Substitutions in a nanobody against a phage tail completion protein

The starting design is a 125-residue nanobody modelled against the strands and adjoining loops of the tail completion protein from an uncultured Caudovirales phage.

Target sequence, possibly a single domain: MTSQLDSILDAVEAMTVTGVTTVYRGSSLKDSAEIADIPMRIISAIGMSSARIQTKTLGGSGHVMMAEWTITDLALLRSAGMGLGLSDIAPSVEAYLGAYHDAVRSLSAPSWALIDLRCRAQVLEFPAASSRNYDAVVATLVFREINQ

Starting nanobody: QVQLVESGGGSVQAGGSLRLSCAASGSTNTLYNLGWFRQAPGKEREGVAALDRVLKGPYYADSVKGRFTVSLDNAKNTVYLQMNSLKPEDTALYYCAASDNVNFNYFKAEKYQYWGQGTQVTVSA

Predicted starting complex, target first:
Amino acid sequence: MTSQLDSILDAVEAMTVTGVTTVYRGSSLKDSAEIADIPMRIISAIGMSSARIQTKTLGGSGHVMMAEWTITDLALLRSAGMGLGLSDIAPSVEAYLGAYHDAVRSLSAPSWALIDLRCRAQVLEFPAASSRNYDAVVATLVFREINQ
Amino acid sequence: QVQLVESGGGSVQAGGSLRLSCAASGSTNTLYNLGWFRQAPGKEREGVAALDRVLKGPYYADSVKGRFTVSLDNAKNTVYLQMNSLKPEDTALYYCAASDNVNFNYFKAEKYQYWGQGTQVTVSA
């Protein structure tokens, strides 16, 4: 049985999200990512589960177990409290959400499917204890592996 | 909702080892930070070790670095704290904590929304 996690992470990393071109995997991010890297996305696999998926047959019902991966795609955008700034090339939360929803439409493969997407805005202090706050979007994606 | 249950506390002689476990249940797929805190009698609660599931930690307080190891078993939704070379100063009530917001201030207790009941660790001289 071959895990599809690497294929999923590759696809999420490769998405073109307008306004944010710097992308890191969380496992490869430097201890202190620099402010100059913002706007940036940080991609991590944060969970795995098995789902019991009902299958329909002519004679009744059955099921199969499929692996599901939860991926977090964290974007750090612009300094919090700035308006839609003519002096800031980073996208606003609203612009980013639109760009993100457009980008996820390109996620496809025979071996897996995106089955859930949830985006949530928050303010995120970065670096820690710096009193510097950024608008951030946390996208949580759930992918289901598909048997081939 | 999220529930956290610690286990593995107990009494041990100085120099000994204990392994704490924290089983997470409920809606755990958006828990981004997982941490261990401790509180000795008469002292403030302090952070001990943390995992950042986005940046992949681990992170440790200076007082435990090299002696404690935090880890996560994703299949069991369980966080562990391996405590080696225990000292009397490690005596405390140990708490597991989790956050459903992304946050890089790992040892600020106010950044964690979910807490276990605590498990006592006592280290005798």

All structures and binding outcomes here are computed, not measured. Numbering runs sequentially along each chain rather than by an antibody scheme.

In CDR1, Tyr32 rests on target Ile46, Thr72 and Val138 and hydrogen-bonds to Thr140. In CDR2, Arg53, Val54 and Lys56 hydrogen-bond along target Ser44 to Ile46, while Leu55 meets target Leu29. CDR3 runs from target Arg120 to Ala129, with its Val102 and Phe104 covering hydrophobic side chains. Each step alters the nanobody, working from the running best.

1. Aspartate in place of Asn29, glycine in place of Asp100, glutamine in place of Asn103 and arginine in place of Phe104 are predicted to destabilize the complex greatly. No reliable pose emerges. Phe104 lies against target Leu124 and Phe126, where a charge may fit poorly, but any of the four could contribute.

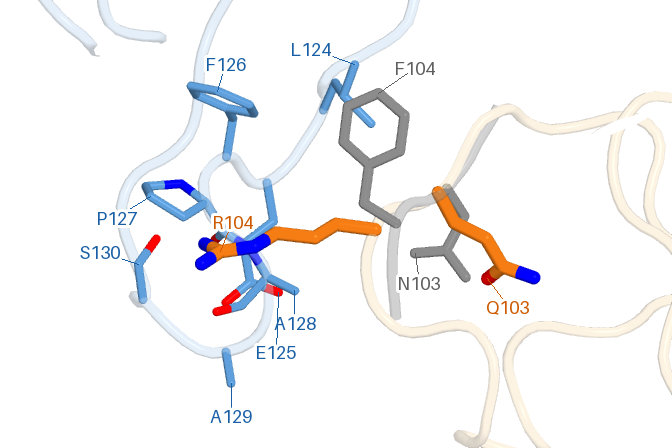
Arginine in place of Phe104 and glutamine in place of Asn103, overlaid on the earlier pose near target Leu124 and Phe126, with old side chains gray, new ones orange and target residues blue. In every panel, a dashed line is a polar contact in that particular model; the description keeps to bonds found in a majority of the models.

2. Glutamate in place of Asn101 leaves predicted binding about the same. The hydrogen bond to target Arg120 gives way to glancing contact with Arg120 and Gln122. The opposite charges form no steady salt bridge, and the starting design stays.

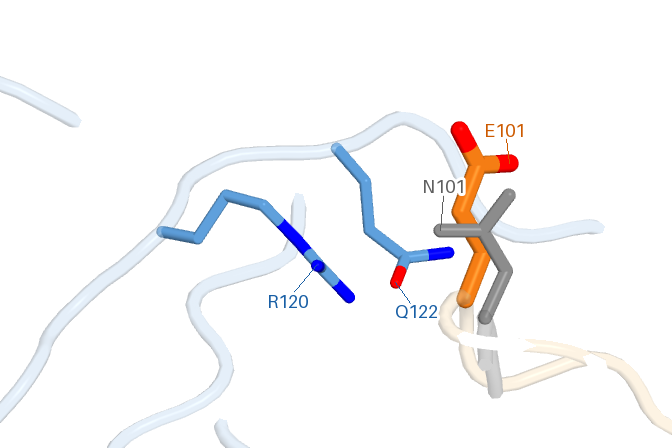
Glutamate in place of Asn101, beside target Arg120 and Gln122.

3. With phenylalanine in place of both Val54 and Leu55, leucine in place of Val102 and valine in place of Phe104, the nanobody is predicted to bind better and becomes the running best. Phe54 keeps the backbone hydrogen bond to target Ser44 and adds packing across Ile42, Ile43, Ser44, Ile46, Thr72 and Leu74. Phe55 reaches beyond target Leu29 to Gly26, Ile42 and Phe126. Leu102 trades target Val138 for Leu74, and Val104 sits on target Ala128 instead of Leu124 and Phe126. Fuller coverage of the hydrophobic surface probably outweighs lost hydrogen bonds to target Thr140 and Arg120, though no substitution is isolated.

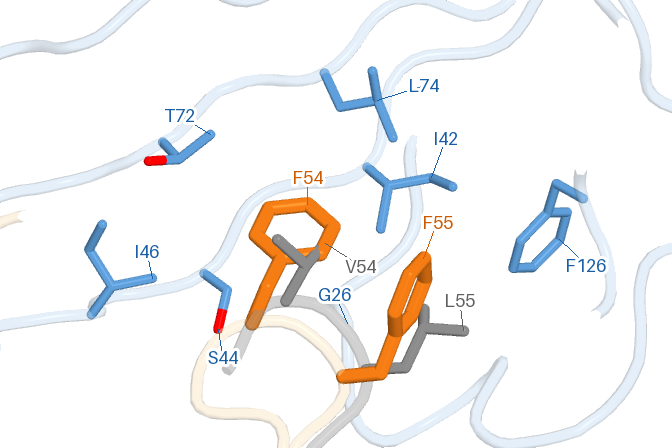
Phenylalanine in place of Val54 and Leu55, among target Ile42, Ile46, Leu74 and Phe126.

4. Tyrosine in place of Phe54, glycine in place of Phe55, alanine in place of Tyr59 and threonine in place of Leu102 make predicted binding much worse. The variant cannot be placed with confidence. It removes the rings that meet target Leu29 and Lys30 and adds hydroxyls at two largely nonpolar contacts, plausibly a combined cost.

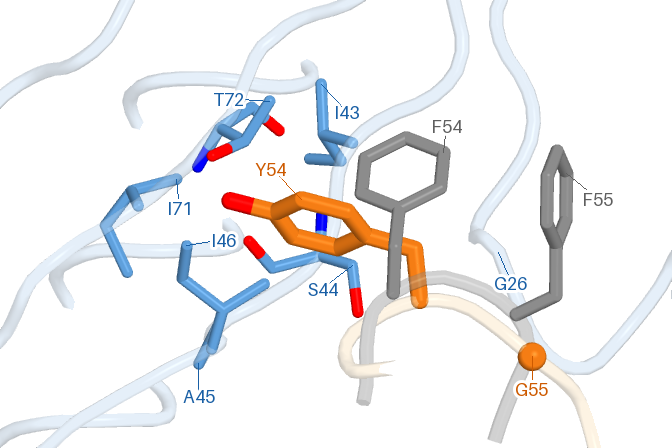
Tyrosine in place of Phe54 and glycine in place of Phe55, overlaid on the earlier pose near target Gly26, Ser44 and Ile46.

5. Tyrosine in place of Phe55 is predicted to destabilize the complex severely, leaving no dependable pose. The only addition is a hydroxyl. This suggests that the site lined by target Gly26, Leu29, Ile42 and Phe126 lacks either room or a hydrogen-bond partner for it.

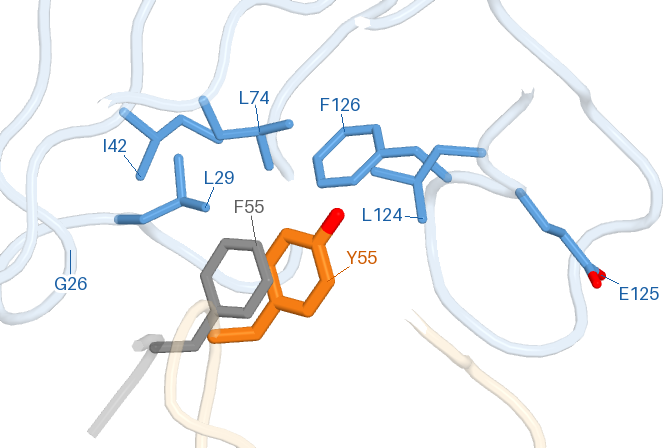
Tyrosine in place of Phe55, with target Gly26, Leu29, Ile42 and Phe126.

6. With glycine in place of Val104, the design is predicted to bind far worse. Packing against target Ala128 disappears, and the glycine only grazes target Glu125 and Ala129. CDR2 also loses contact with target Gly26, Ser27 and Ile42, so the valine may help seat the whole nanobody.

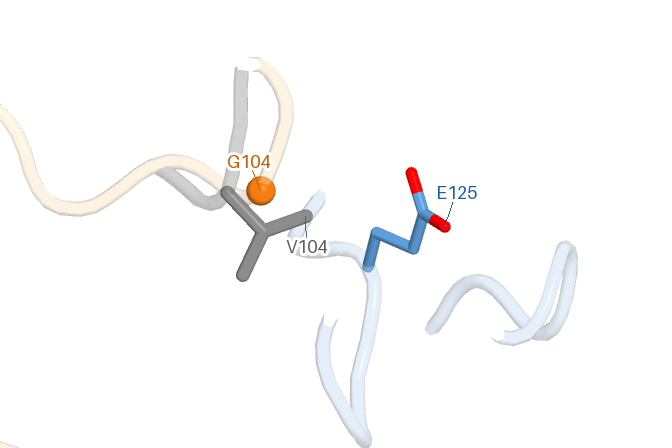
Glycine in place of Val104 near target Glu125, with the old binder laid onto the new pose.

7. Lysine in place of Arg53, arginine in place of Phe55, threonine in place of Asn101 and tyrosine in place of Leu102 sharply weaken predicted binding. There is no trustworthy pose to inspect. A charge in the nonpolar site of Phe55 is one suspect, since burying it would mean stripping away its water.

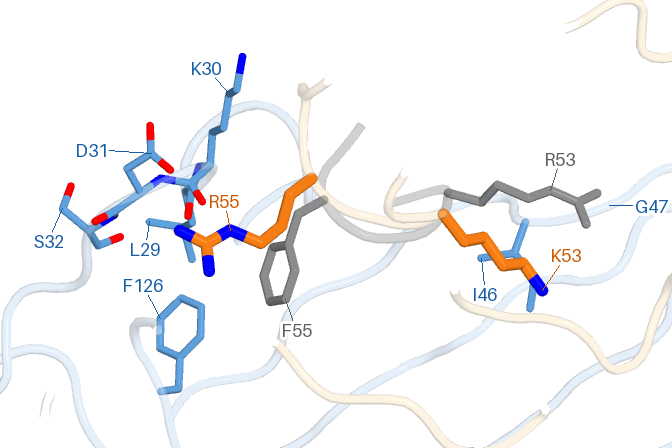
Arginine in place of Phe55 and lysine in place of Arg53, overlaid on the earlier pose near target Leu29, Ile46 and Phe126.

8. Arginine in place of Phe54 and serine in place of Phe55 are predicted to destabilize the complex strongly. The pose becomes uncertain, probably because a charged side chain and a small polar one cannot replace two rings around target Ile42.

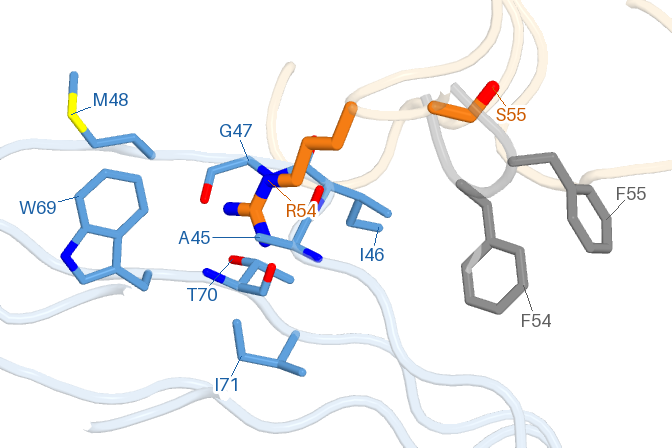
Arginine in place of Phe54 and serine in place of Phe55, overlaid on the earlier pose near target Ile46, Met48 and Thr70.

9. Lysine in place of Gly57 is predicted to stabilize the complex and is carried forward. Where glycine merely brushes target Lys30, lysine hydrogen-bonds to the backbone of target Leu29 and forms a salt bridge with Asp31. These polar contacts appear to outweigh the packing lost between Phe54 and target Ile46 and between Tyr59 and target Lys30.

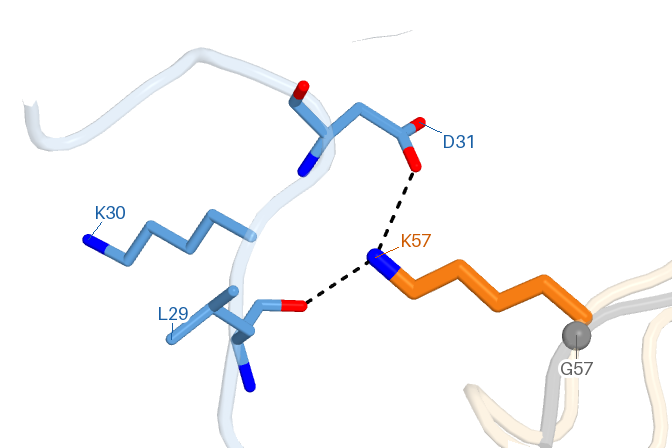
Lysine in place of Gly57, beside target Leu29, Lys30 and Asp31.

10. Serine in place of both Tyr32 and Leu102 gives a design predicted to bind much worse, with no convincing pose. Tyr32 covers target Ile46 and hydrogen-bonds to Thr72, while Leu102 covers target Leu74 and Leu124. Serine is probably too short and polar for one or both jobs.

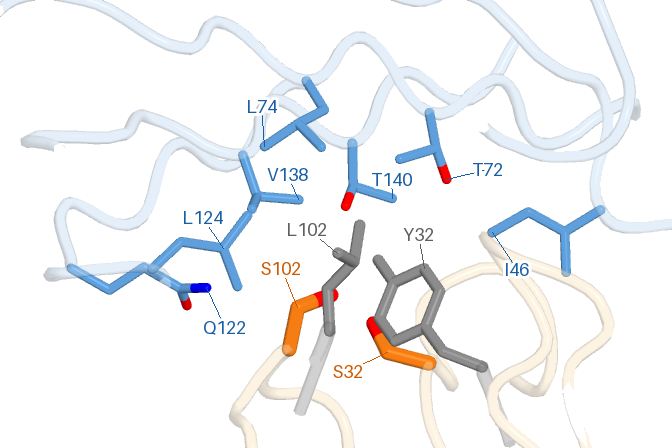
Serine in place of Tyr32 and Leu102, with target Ile46, Thr72, Leu74 and Leu124.

11. With serine in place of Asp52 and lysine in place of Arg53, the design is predicted to bind better, and both join the running best. Neither residue at 52 touches the target steadily. Lys53 keeps the hydrogen bond to the backbone of target Ile46 but loses arginine's packing there, so the local contacts do not explain the gain. A small repositioning might: nanobody Asn29 now meets target Gly47 and hydrogen-bonds to the Met48 backbone, while Leu102 shifts from target Leu124 to Val138.

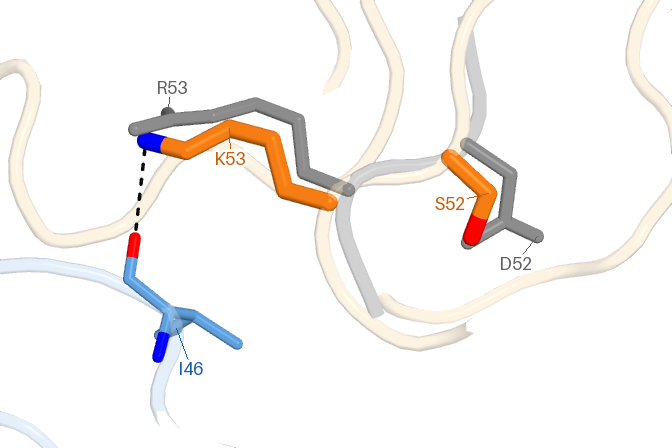
Serine in place of Asp52 and lysine in place of Arg53, with target Ile46.

12. Serine in place of Phe55 and phenylalanine in place of Leu102 bring a large drop in predicted binding. Ser55 only skims target Gly26 and Ser27. Phe102 contacts target Leu74, Leu124 and Val138 but loses the backbone hydrogen bond to Gln122, and Asn105 loses its bond to target Glu125. Extra CDR3 packing apparently cannot offset these losses.

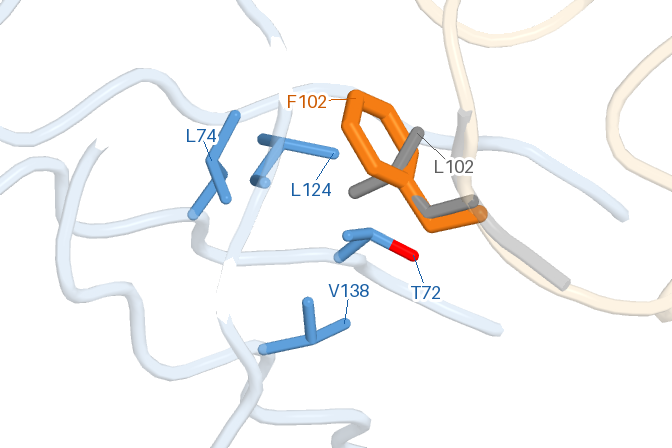
Phenylalanine in place of Leu102, among target Thr72, Leu74, Leu124 and Val138.

13. Alanine in place of Phe54 is predicted to destabilize the complex greatly. The backbone hydrogen bond to target Ser44 survives, but packing against Ile42, Ser44, Ile46, Thr72 and Leu74 vanishes, while hydrogen bonds elsewhere rearrange. As a lone substitution, this is good evidence that the ring itself matters.

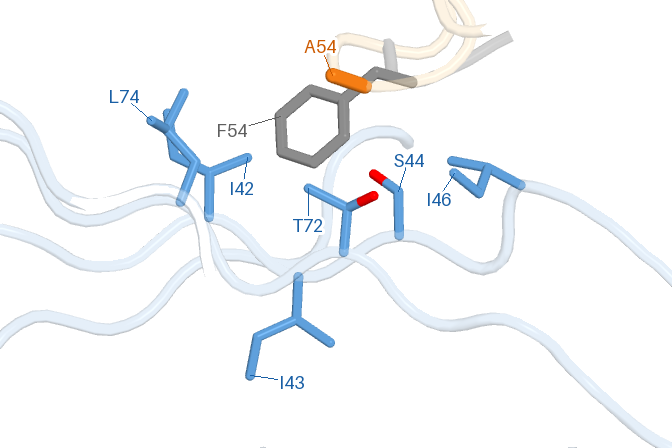
Alanine in place of Phe54, facing target Ile42, Ser44, Ile46, Thr72 and Leu74.

14. A variant with leucine in place of Phe54, threonine in place of Lys57, arginine in place of Leu102 and phenylalanine in place of Tyr106 is predicted to bind far worse. Its placement is unresolved. Possible causes include less bulk at 54, shorter reach at 57 and a charge against target Leu74 and Val138.

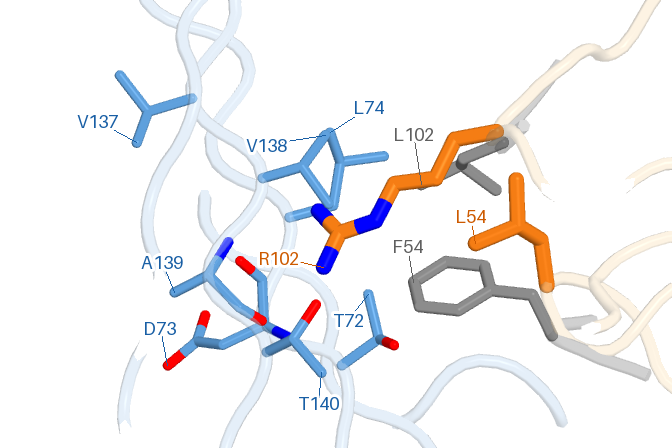
Leucine in place of Phe54 and arginine in place of Leu102, overlaid on the earlier pose near target Thr72, Leu74 and Val138.

15. Arginine in place of Tyr32, threonine in place of Phe55, valine in place of Leu102 and isoleucine in place of Val104 are predicted to destabilize the complex severely. No credible pose remains. Losing two interface rings could account for that, so the milder CDR3 substitutions cannot be judged separately.

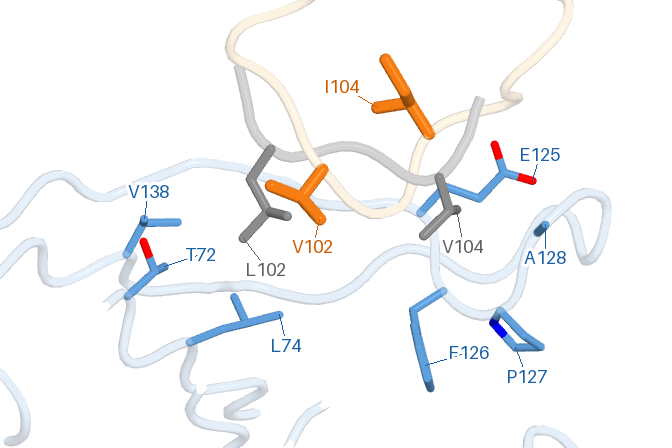
Valine in place of Leu102 and isoleucine in place of Val104, overlaid on the earlier pose near target Leu74, Ala128 and Val138.

16. With arginine in place of Lys53 and phenylalanine in place of Val104, the nanobody is predicted to bind worse. Arg53 makes the same bond to the target Ile46 backbone. Whereas valine meets target Glu125 and Ala128, Phe104 spreads over target Leu74, Leu124, Phe126 and Ala128. However, Phe55 loses target Phe126, and Asn29 loses a hydrogen bond to target Ser49. The two nanobody rings may compete for one surface, although an effect of Arg53 cannot be excluded.

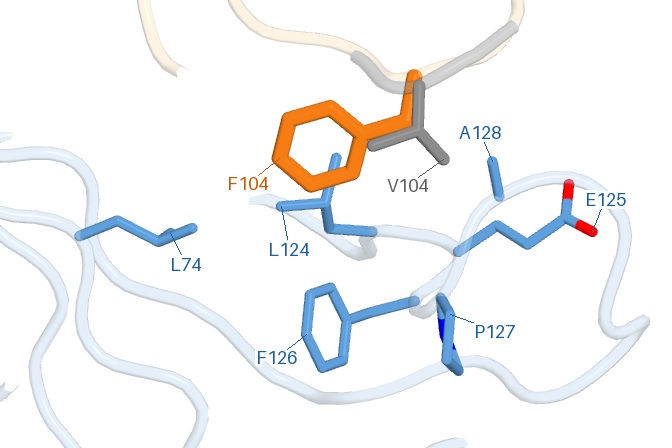
Phenylalanine in place of Val104, with target Leu74, Leu124, Phe126 and Ala128.

17. Valine in place of Thr30, leucine in place of Tyr32, glutamine in place of Phe54 and asparagine in place of Phe55 make predicted binding much worse. The nanobody has no well-defined pose. Three rings go at once, and polar amides are probably poor partners for target Leu29, Ile42 and Leu74.

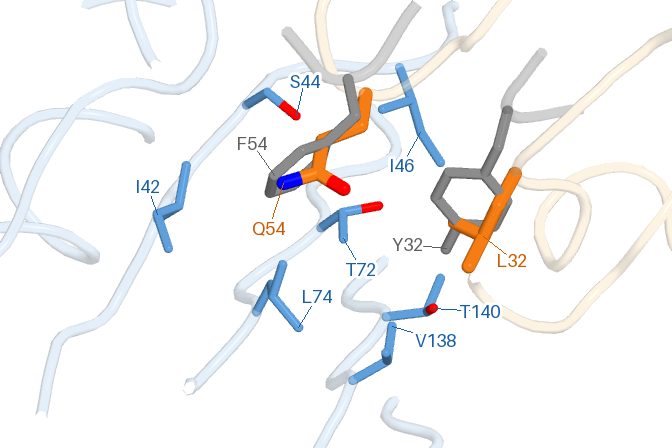
Glutamine in place of Phe54 and leucine in place of Tyr32, near target Ile42, Ile46, Thr72 and Leu74.

The best design overall combines steps 3, 9 and 11. It has a confidently modelled interface and is predicted to bind far better than the start.

Final nanobody: QVQLVESGGGSVQAGGSLRLSCAASGSTNTLYNLGWFRQAPGKEREGVAALSKFFKKPYYADSVKGRFTVSLDNAKNTVYLQMNSLKPEDTALYYCAASDNLNVNYFKAEKYQYWGQGTQVTVSA

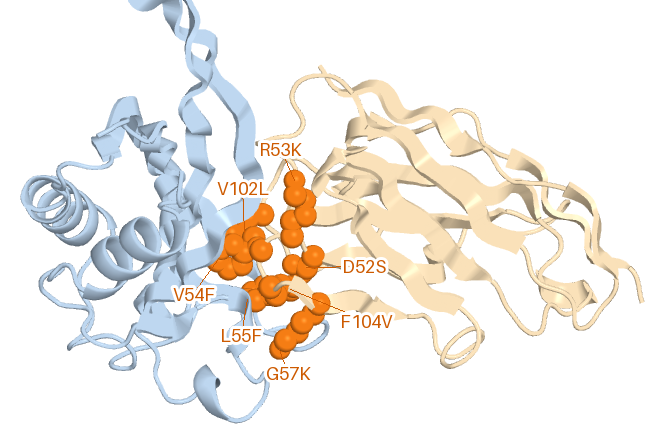
The final complex, with the target pale blue, the nanobody pale orange and side chains that differ from the start as orange spheres.

For this target, the predictions favor a hydrophobic center built on phenylalanines at nanobody positions 54 and 55, covering target Leu29, Ile42, Ile46, Leu74 and Phe126. Beside them they favor a compact nonpolar side chain such as valine at 104. Tyr32 and Leu102 extend the packing, though neither is varied alone.

At the rim, the predictions favor lysine at 57, which reaches the target Leu29 backbone even though its salt bridge does not persist in the final model. Ser52 and Lys53 are supported only as a pair, and nanobody Asn29, Lys56 and Asn105 supply further hydrogen bonds. The clearest things to avoid are alanine at 54, a hydroxyl on the ring at 55 and glycine at 104. Combinations that put polar or charged side chains at 54, 55 or 102 are also consistently predicted to bind far worse.